How does a small protein grip a surface where aromatic rings lie among acidic and basic side chains, mostly on loops? It has to cover the nonpolar patches without stranding charges or backbone groups away from water. That is the problem facing this 94-residue minibinder, whose target is a DUF4232 domain-containing protein from Streptomyces. All structures and binding effects described here are computed, not measured.

Target sequence: MRIATRFASRTAASSMVVAAALALVGFQAAGQTASAATTKASSVVTCTTANTKLTVTEVSRPINHLLLKATNTGSKPCYAYIAPFLRAGADAQAPLSWAEETTPQAVVTLKPGQSAYAGITTYSPDGEGGAKEKTLGVFFTDRKGSATAKEKTLKLPNGGVFFNSAATVTYWQDNAADALSW

Starting binder: MKVEIDFTAKNKKTGQEVTVDITFKAKSGKLEKVNFGFKEKDEDGEEVWKFYAFPVYIKSEERFKEDSKEIKEDLKEFLKEEGYELLSFDAELK

Predicted structure:
């Protein structure tokens, strides 16, 4: 009696309210799985160059900026983890630095057809050297921040864009304005 | 402050050696993520890029030698988790 009273006293109100959709489904006689078998977390994939369409565009303000847009073309939601690794030019041996100030409060999740955005600062006066580059190599990261295997090469606008050592890219954002506001 | 880090590492599974040269700006007392990469051959013999973001902390230029020792140890652990053995390391202010 005492054991049943300790665990049974909370069954009706809190379980049904908190897990209303899952509890109603889970009450079927054949479907008594306590695990969150209906959770969608296991169905969310990583955004990669294989399940997204990437575009890079020039923006008029600020003038030394580009906007990178990734659109989920797959059938599953995907996580746009962290920030893209970018190679400015075909000969680049190192990726652009990440603008850490732009870390989003939550991982950007793209439903099918939704887009993520990264702002690119191509140069600054305190940068060194630089060259006009014709291509942009793009990698997504995995959850740990390592590059995924497949690079996507994009053509840069205007027959090329000048980059110097100060070039940076934002973390993925869920809107263009945040990607361009840092 | 402008920092240069040079290191070599060995892929413990394949025996491939890689050399990485990184130059970056660091602000004293601020945690920075430094992006670096290299090419290596996969199991099929195709060259693939490997890119990483590595946290670096330098308290001040005065402490650079001390902080560089900690960076080396942190890099050694980071590479070990990625399946690499750090072979050599050098850090300089520029």
């Amino acid at each position: 009696m005492r054991i049943a009273t300790r665990f049974a006293s909370r069954t009706a109100a809190s379980s049904m309210v908190v897990a209303a959709a899952l509890a109603l489904v889970g009450f079927q006689a054949a479907g008594q799985t306590a695990s969150a078998a209906t959770t969608k977390a296991s169905s969310v994939v990583t955004c990669t160059t294989a399940n997204t369409k990437l575009t890079v565009t020039e923006v008029s303000r600020p003038i030394n900026h580009l906007l990178l847009k990734a659109t989920n073309t797959g059938s599953k939601p995907c996580y746009a983890y962290i920030a893209p690794f970018l190679r400015a030019g075909a000969d680049a041996q190192a990726p652009l630095s990440w603008a850490e100030e732009t870390t989003p409060q939550a991982v950007v999740t793209l439903k099918p057809g939704q887009s993520a955005y990264a702002g690119i600062t191509t140069y600054s006066p305190d940068g060194e050297g630089g060259a006009k580059e014709k291509t942009l190599g793009v990698f997504f990261t995995d959850r740990k921040g390592s590059a995924t295997a497949k690079e996507k090469t994009l053509k840069l606008p205007n027959g090329g864009v000048f980059f110097n050592s100060a070039a940076t890219v934002t973390y993925w954002q869920d809107n263009a304005a945040d990607a361009l506001s840092w | 402050m402008k920092v240069e880090i040079d290191f070599t590492a060995k892929n413990k599974k394949t025996g491939q050696e890689v050399t990485v040269d990184i130059t970056f700006k660091a602000k004293s007392g601020k945690l920075e993520k430094v992006n670096f990469g290299f090419k290596e051959k996969d199991e099929d013999g195709e060259e693939v890029w490997k890119f990483y973001a590595f946290p670096v902390y330098i308290k001040s230029e005065e402490r650079f030698k001390e902080d560089s020792k900690e960076i080396k140890e942190d890099l050694k652990e980071f590479l070990k988790e990625e399946g690499y053995e750090l072979l050599s390391f050098d850090a300089e202010l520029k």

The starting binder is the first incumbent, the design against which each mutant is made and judged. Mutations carry forward only when a mutant replaces it.

The first mutant combines T8->K and Y52->R, and its predicted affinity is lower. Position 8, on binder strand 1, has no lasting target contact in either form. On strand 4, arginine rests against target S146 as tyrosine did, but the binder shifts. Added positive charge may be unwelcome beside the loop carrying target K144, though the two mutations are not separated.

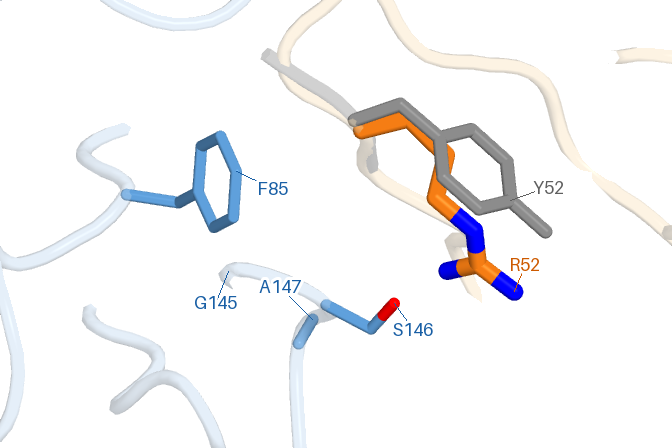
Y52->R near target F85, G145, S146 and A147, with the old side chain gray, the new one orange and target residues blue. These views use one predicted model apiece and draw its polar contacts as dashes; the text counts only contacts that most of the models share.

With K27->R, E32->Q and N35->P, the modelled interface improves. In a shifted pose, loop residue R27 reaches target E101 and strand 3 residue Q32 meets target E100, plausibly helped by shedding its negative charge. Proline cannot donate asparagine's hydrogen bond to the backbone of target L96, but its ring lies against target F85, S97 and W98. Binder K33 and A53 also gain backbone hydrogen bonds to target E100 and G145, respectively. All three mutations enter the incumbent, with no way to divide the credit.

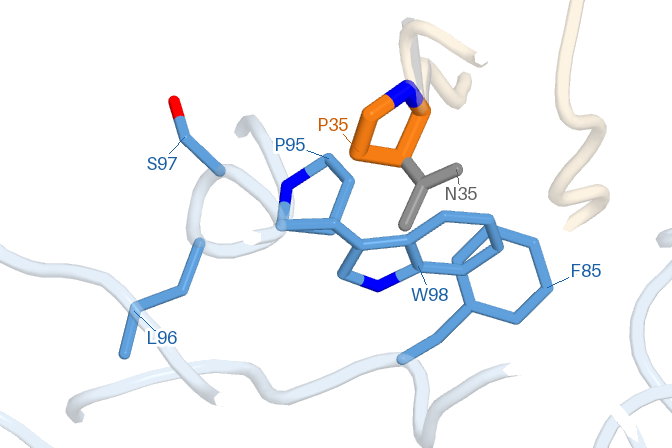
N35->P near target F85, L96, S97 and W98, with the old binder laid onto the new pose.

Pairing F51->I with D74->Y makes predicted affinity far lower. On strand 4, isoleucine keeps the backbone hydrogen bond to target A147 but loses target P95, perhaps because its branched side chain is too short. On the binder's helix, tyrosine gives up aspartate's salt bridge to target R6 and its contacts with target I3 and F7. The binder moves, and its K2 parts from target E128. Either mutation could be responsible.

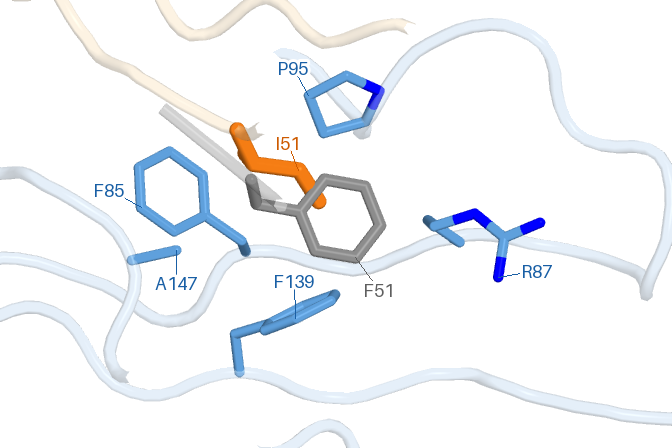
F51->I among target F85, R87, P95, F139 and A147.

R27->D and Y52->E leave predicted affinity about the same. Binder D27 puts a negative charge close to target E101, while binder E52 forms a hydrogen bond to target S146. The repulsion and the new bond may offset each other, or both may matter little.

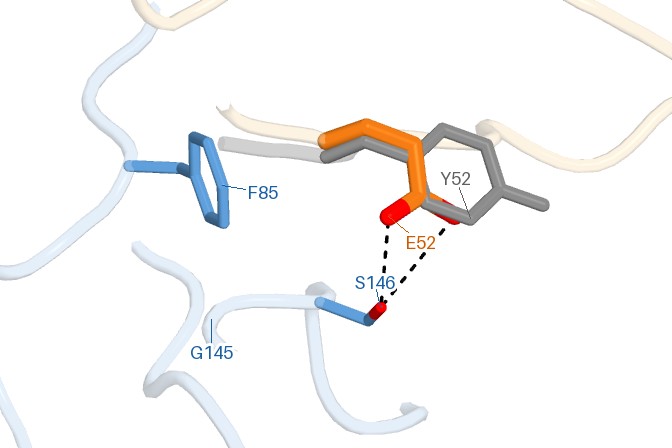
Y52->E beside target F85, G145 and S146.

Two helix mutations, D74->R and F78->D, make little difference to predicted affinity. Binder R74 loses the salt bridge and only grazes target R6, while D78 picks up target R2 as the pose shifts. The bridge therefore seems dispensable, at least when another acid meets this basic stretch.

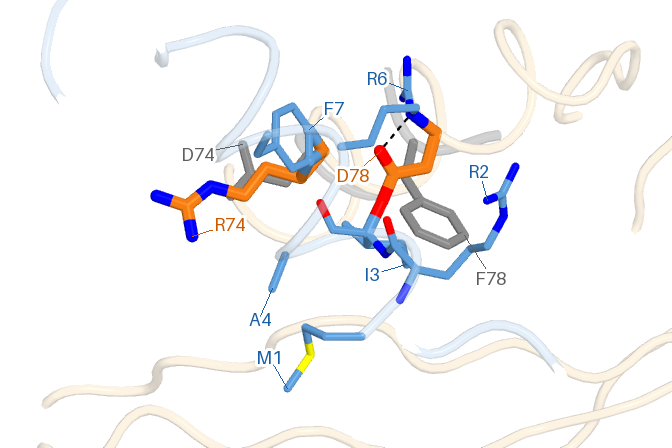
F78->D and D74->R near target R2, I3, R6 and F7.

When G37->N accompanies F54->I, the modelled interface deteriorates. Asparagine on strand 3 presses against target P95, which glycine only brushed; position 54 on strand 4 stays out of contact. The binder shifts, and its W49 loses target Q93 and F139. A side chain at 37 may wedge the surfaces apart, although an effect of I54 on the binder's own packing is also possible.

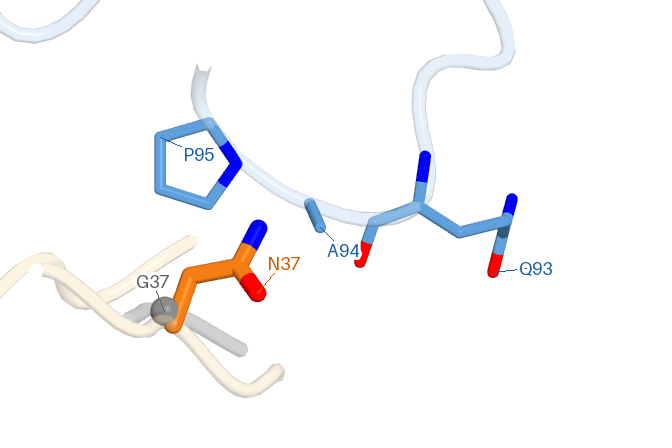
G37->N beside target Q93, A94 and P95.

The mutant carrying W49->Q and E73->W roughly matches the incumbent in predicted affinity. Glutamine on strand 4 retains target R87, Q93 and F139, loses target A92 and adds a hydrogen bond to the Q93 backbone. Helix position 73 engages nothing on the target either way. A large ring apparently is not essential at 49.

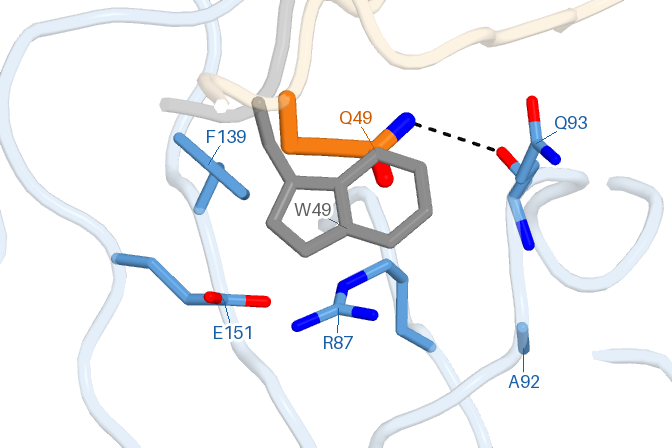
W49->Q near target R87, A92, Q93 and F139.

After E70->K and E77->D, predicted affinity is essentially unchanged. Both sit on the helix, where position 70 has no stable target partner and shortening 77 removes only a glancing touch with target R2. Binder P55 and D74 slip off target F7 and I3, suggesting that those contacts contribute little.

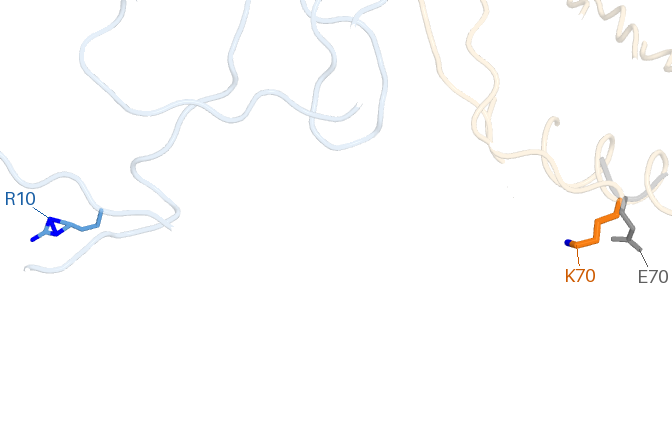
E70->K with target R10.

L31->I with W49->S also holds predicted affinity about level. Loop position 31 trades target F7 for a faint contact with target E100, and the small serine scarcely reaches target R87 and F139. In the shifted pose, binder K39 meets target Q93 and hydrogen-bonds to the backbone of target A90, which may compensate despite bringing its charge near R87.

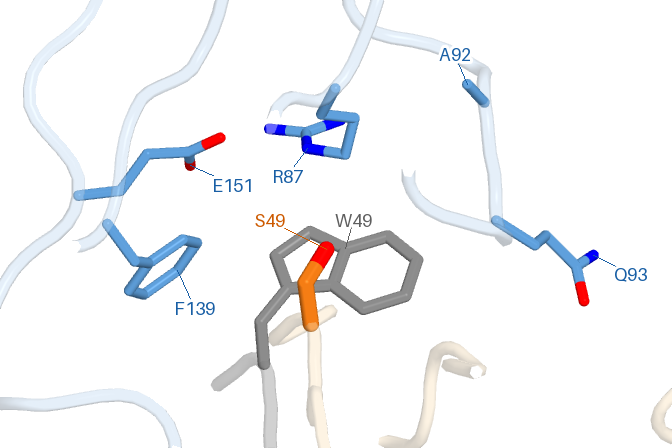
W49->S near target R87, A92, Q93 and F139.

F51->M together with R63->K gives higher predicted affinity. Methionine keeps phenylalanine's partners, target F85, R87, P95, F139 and A147, along with the backbone hydrogen bond. Loop position 63 has no lasting target contact before or after. The contacts do not explain the gain, though a flexible, unbranched side chain might fit this pocket more closely than a rigid ring. Both mutations pass into the incumbent.

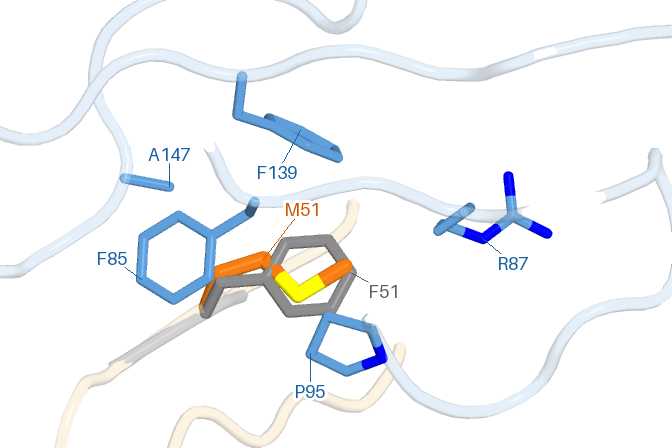
F51->M among target F85, R87, P95, F139 and A147.

For D6->N, T23->L and D44->N, the modelled interface is neither better nor worse. Position 6 on strand 1 and loop position 44 remain uninvolved, and leucine on strand 2 merely adds a brush with target S165 to threonine's brush with target S97.

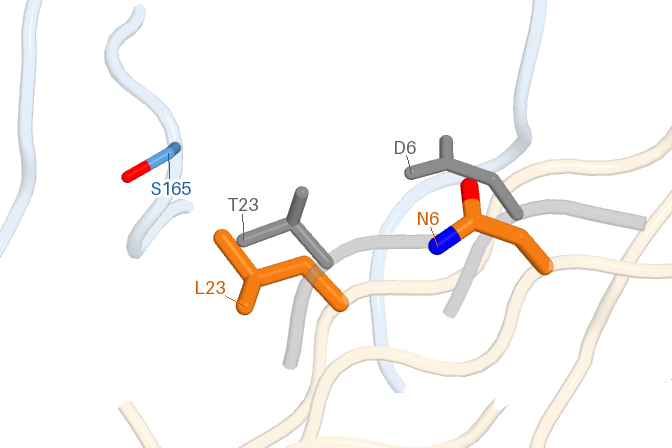
T23->L and D6->N with target S165.

Combining L31->P and W49->M leaves predicted affinity about where it was. Neither residue at 31 holds a target contact here, and methionine covers target R87, Q93 and F139 as tryptophan did. Binder K39 again approaches the like charge of target R87, with no evident net cost.

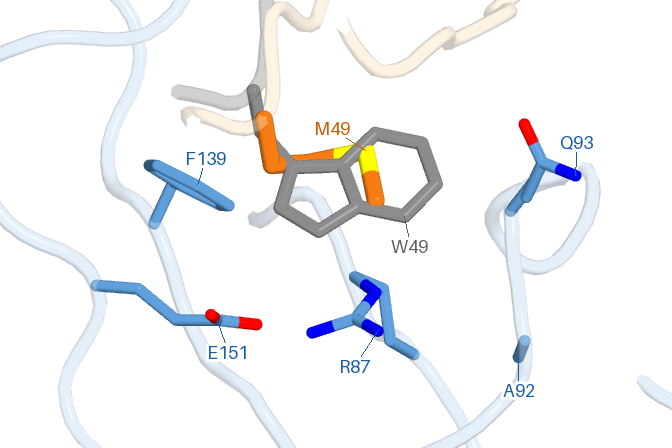
W49->M near target R87, Q93 and F139.

With W49->M and K50->L, predicted affinity is lower. Methionine keeps the same partners, while its strand 4 neighbour, previously out of contact, now skims target A4. The pose shifts and binder Y52 loses target S146. Since M49 is tolerated in the previous mutant, suspicion falls on L50 or on the combination.

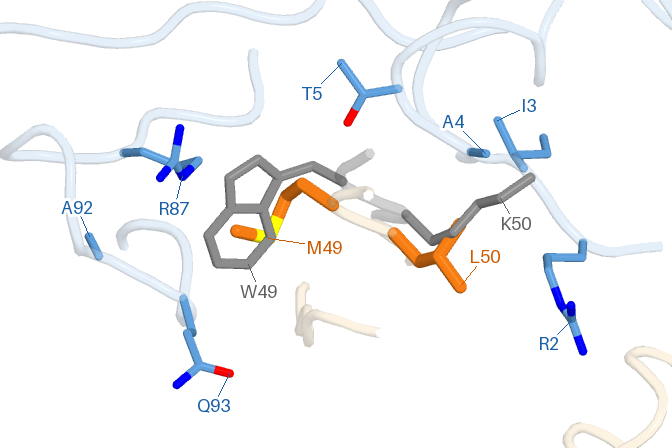
W49->M and K50->L near target A4, R87, A92 and Q93.

P35->F plus Y52->F yields a modelled interface about as good as the incumbent's. Binder F35 keeps target S97 and W98 and exchanges target F85 for P95; binder F52, lacking the hydroxyl, leaves target S146. As the binder resettles, its K33 gains a salt bridge to target E100 and its G37 a backbone hydrogen bond to target Q93, but its R27 and Q32 lose their acidic partners. The exchanges appear to balance.

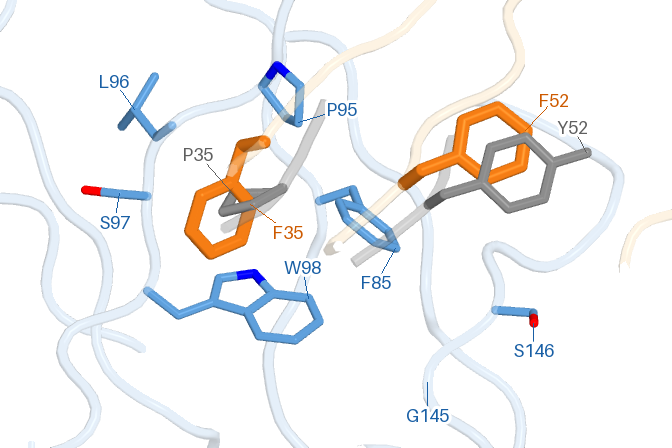
P35->F and Y52->F near target F85, P95, W98 and S146.

Under K25->L and M51->W, the modelled interface deteriorates sharply. Leucine on strand 2 abolishes a salt bridge to target D126. Tryptophan retains methionine's contacts and adds target A94, yet binder W49 loses target F139. The larger ring may crowd its neighbour, but that cannot be disentangled from the lost charge pair. Touching more residues need not mean fitting better.

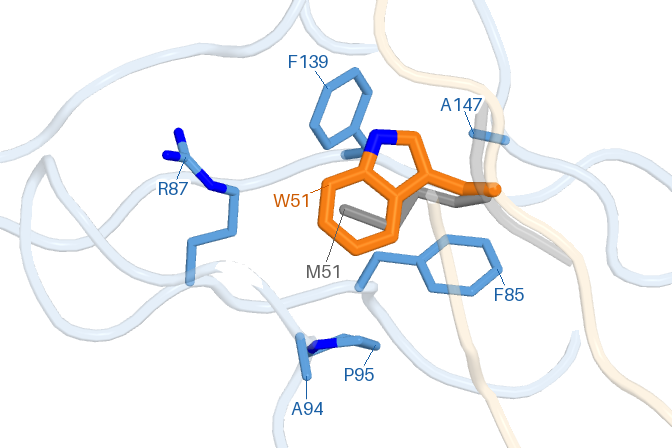
M51->W among target F85, R87, A94, P95, F139 and A147.

L31->P and F78->V together make predicted affinity higher. Neither position had a persistent target contact; now proline lightly touches target E100 and valine sits against target R6. Binder K33 gains a salt bridge to target E100, and binder E82 gains one to target K144 plus a hydrogen bond to target S146. P31 brought no gain alongside M49, which hints that the smaller residue at 78 helps the helix settle, without proving it. This mutant becomes the incumbent.

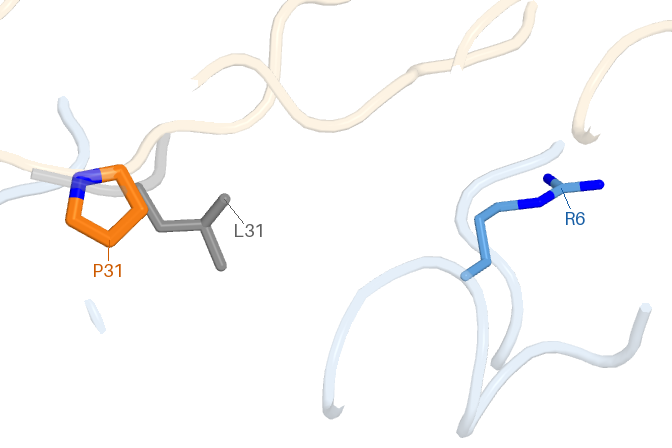
L31->P with target R6.

Introducing F36->W, D74->Y and V78->F lowers predicted affinity. On strand 3, either ring at 36 only grazes target F85 and P95. Tyrosine removes the salt bridge that D74 now makes with target R10, and phenylalanine at 78 loses target R6. The pose shifts, breaking the salt bridges of binder K33 and E82. The contacts point toward the helix mutations, though W36 could also disturb the fold.

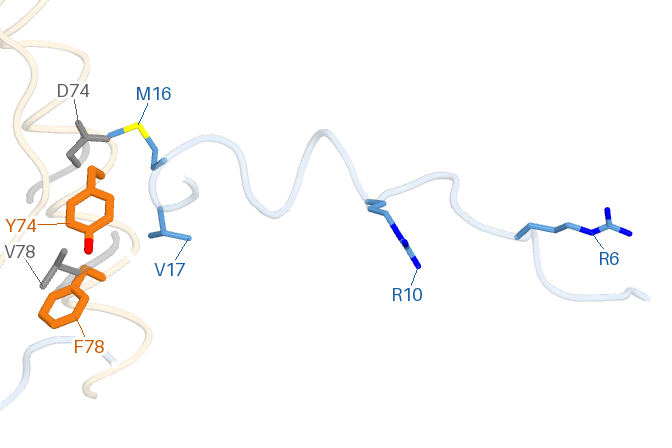
D74->Y and V78->F near target R6 and R10.

The best design overall is thus the incumbent carrying K27->R, L31->P, E32->Q, N35->P, F51->M, R63->K and F78->V. Its predicted affinity is far higher than the starting binder's, and its interface is modelled with confidence.

Final binder: MKVEIDFTAKNKKTGQEVTVDITFKARSGKPQKVPFGFKEKDEDGEEVWKMYAFPVYIKSEEKFKEDSKEIKEDLKEVLKEEGYELLSFDAELK

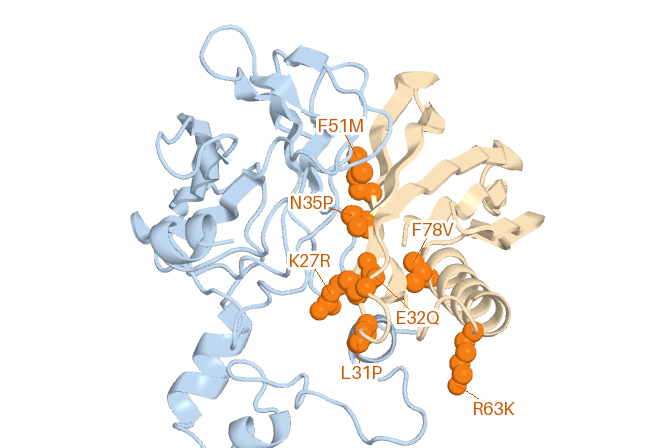
The final complex, with the target pale blue, the binder pale orange and side chains that differ from the start as orange spheres.

The predictions favor a binder whose strands 3 and 4 cover target F85, P95, W98 and F139, secured by backbone hydrogen bonds from binder positions 33, 51 and 53. At the centre, position 51 does best with methionine and accepts phenylalanine. Position 35 suits a nonpolar ring, either proline or phenylalanine. Position 49 is permissive, and 52 accepts tyrosine, phenylalanine or glutamate.

Around that centre, the models favor complementary charge. Binder K2, R27 and K33 face target E128, E101 and E100, with neutral glutamine at 32. On the helix, D74, E81 and E82 meet the basic group of target R6, R10 and K144, with compact valine at 78.

The changes to avoid are isoleucine or tryptophan at 51, tyrosine at 74, asparagine in place of G37, arginine at 52, and leucine in place of K25 or K50. Each appears only alongside other mutations, so these cautions remain inferences about what lowers predicted affinity.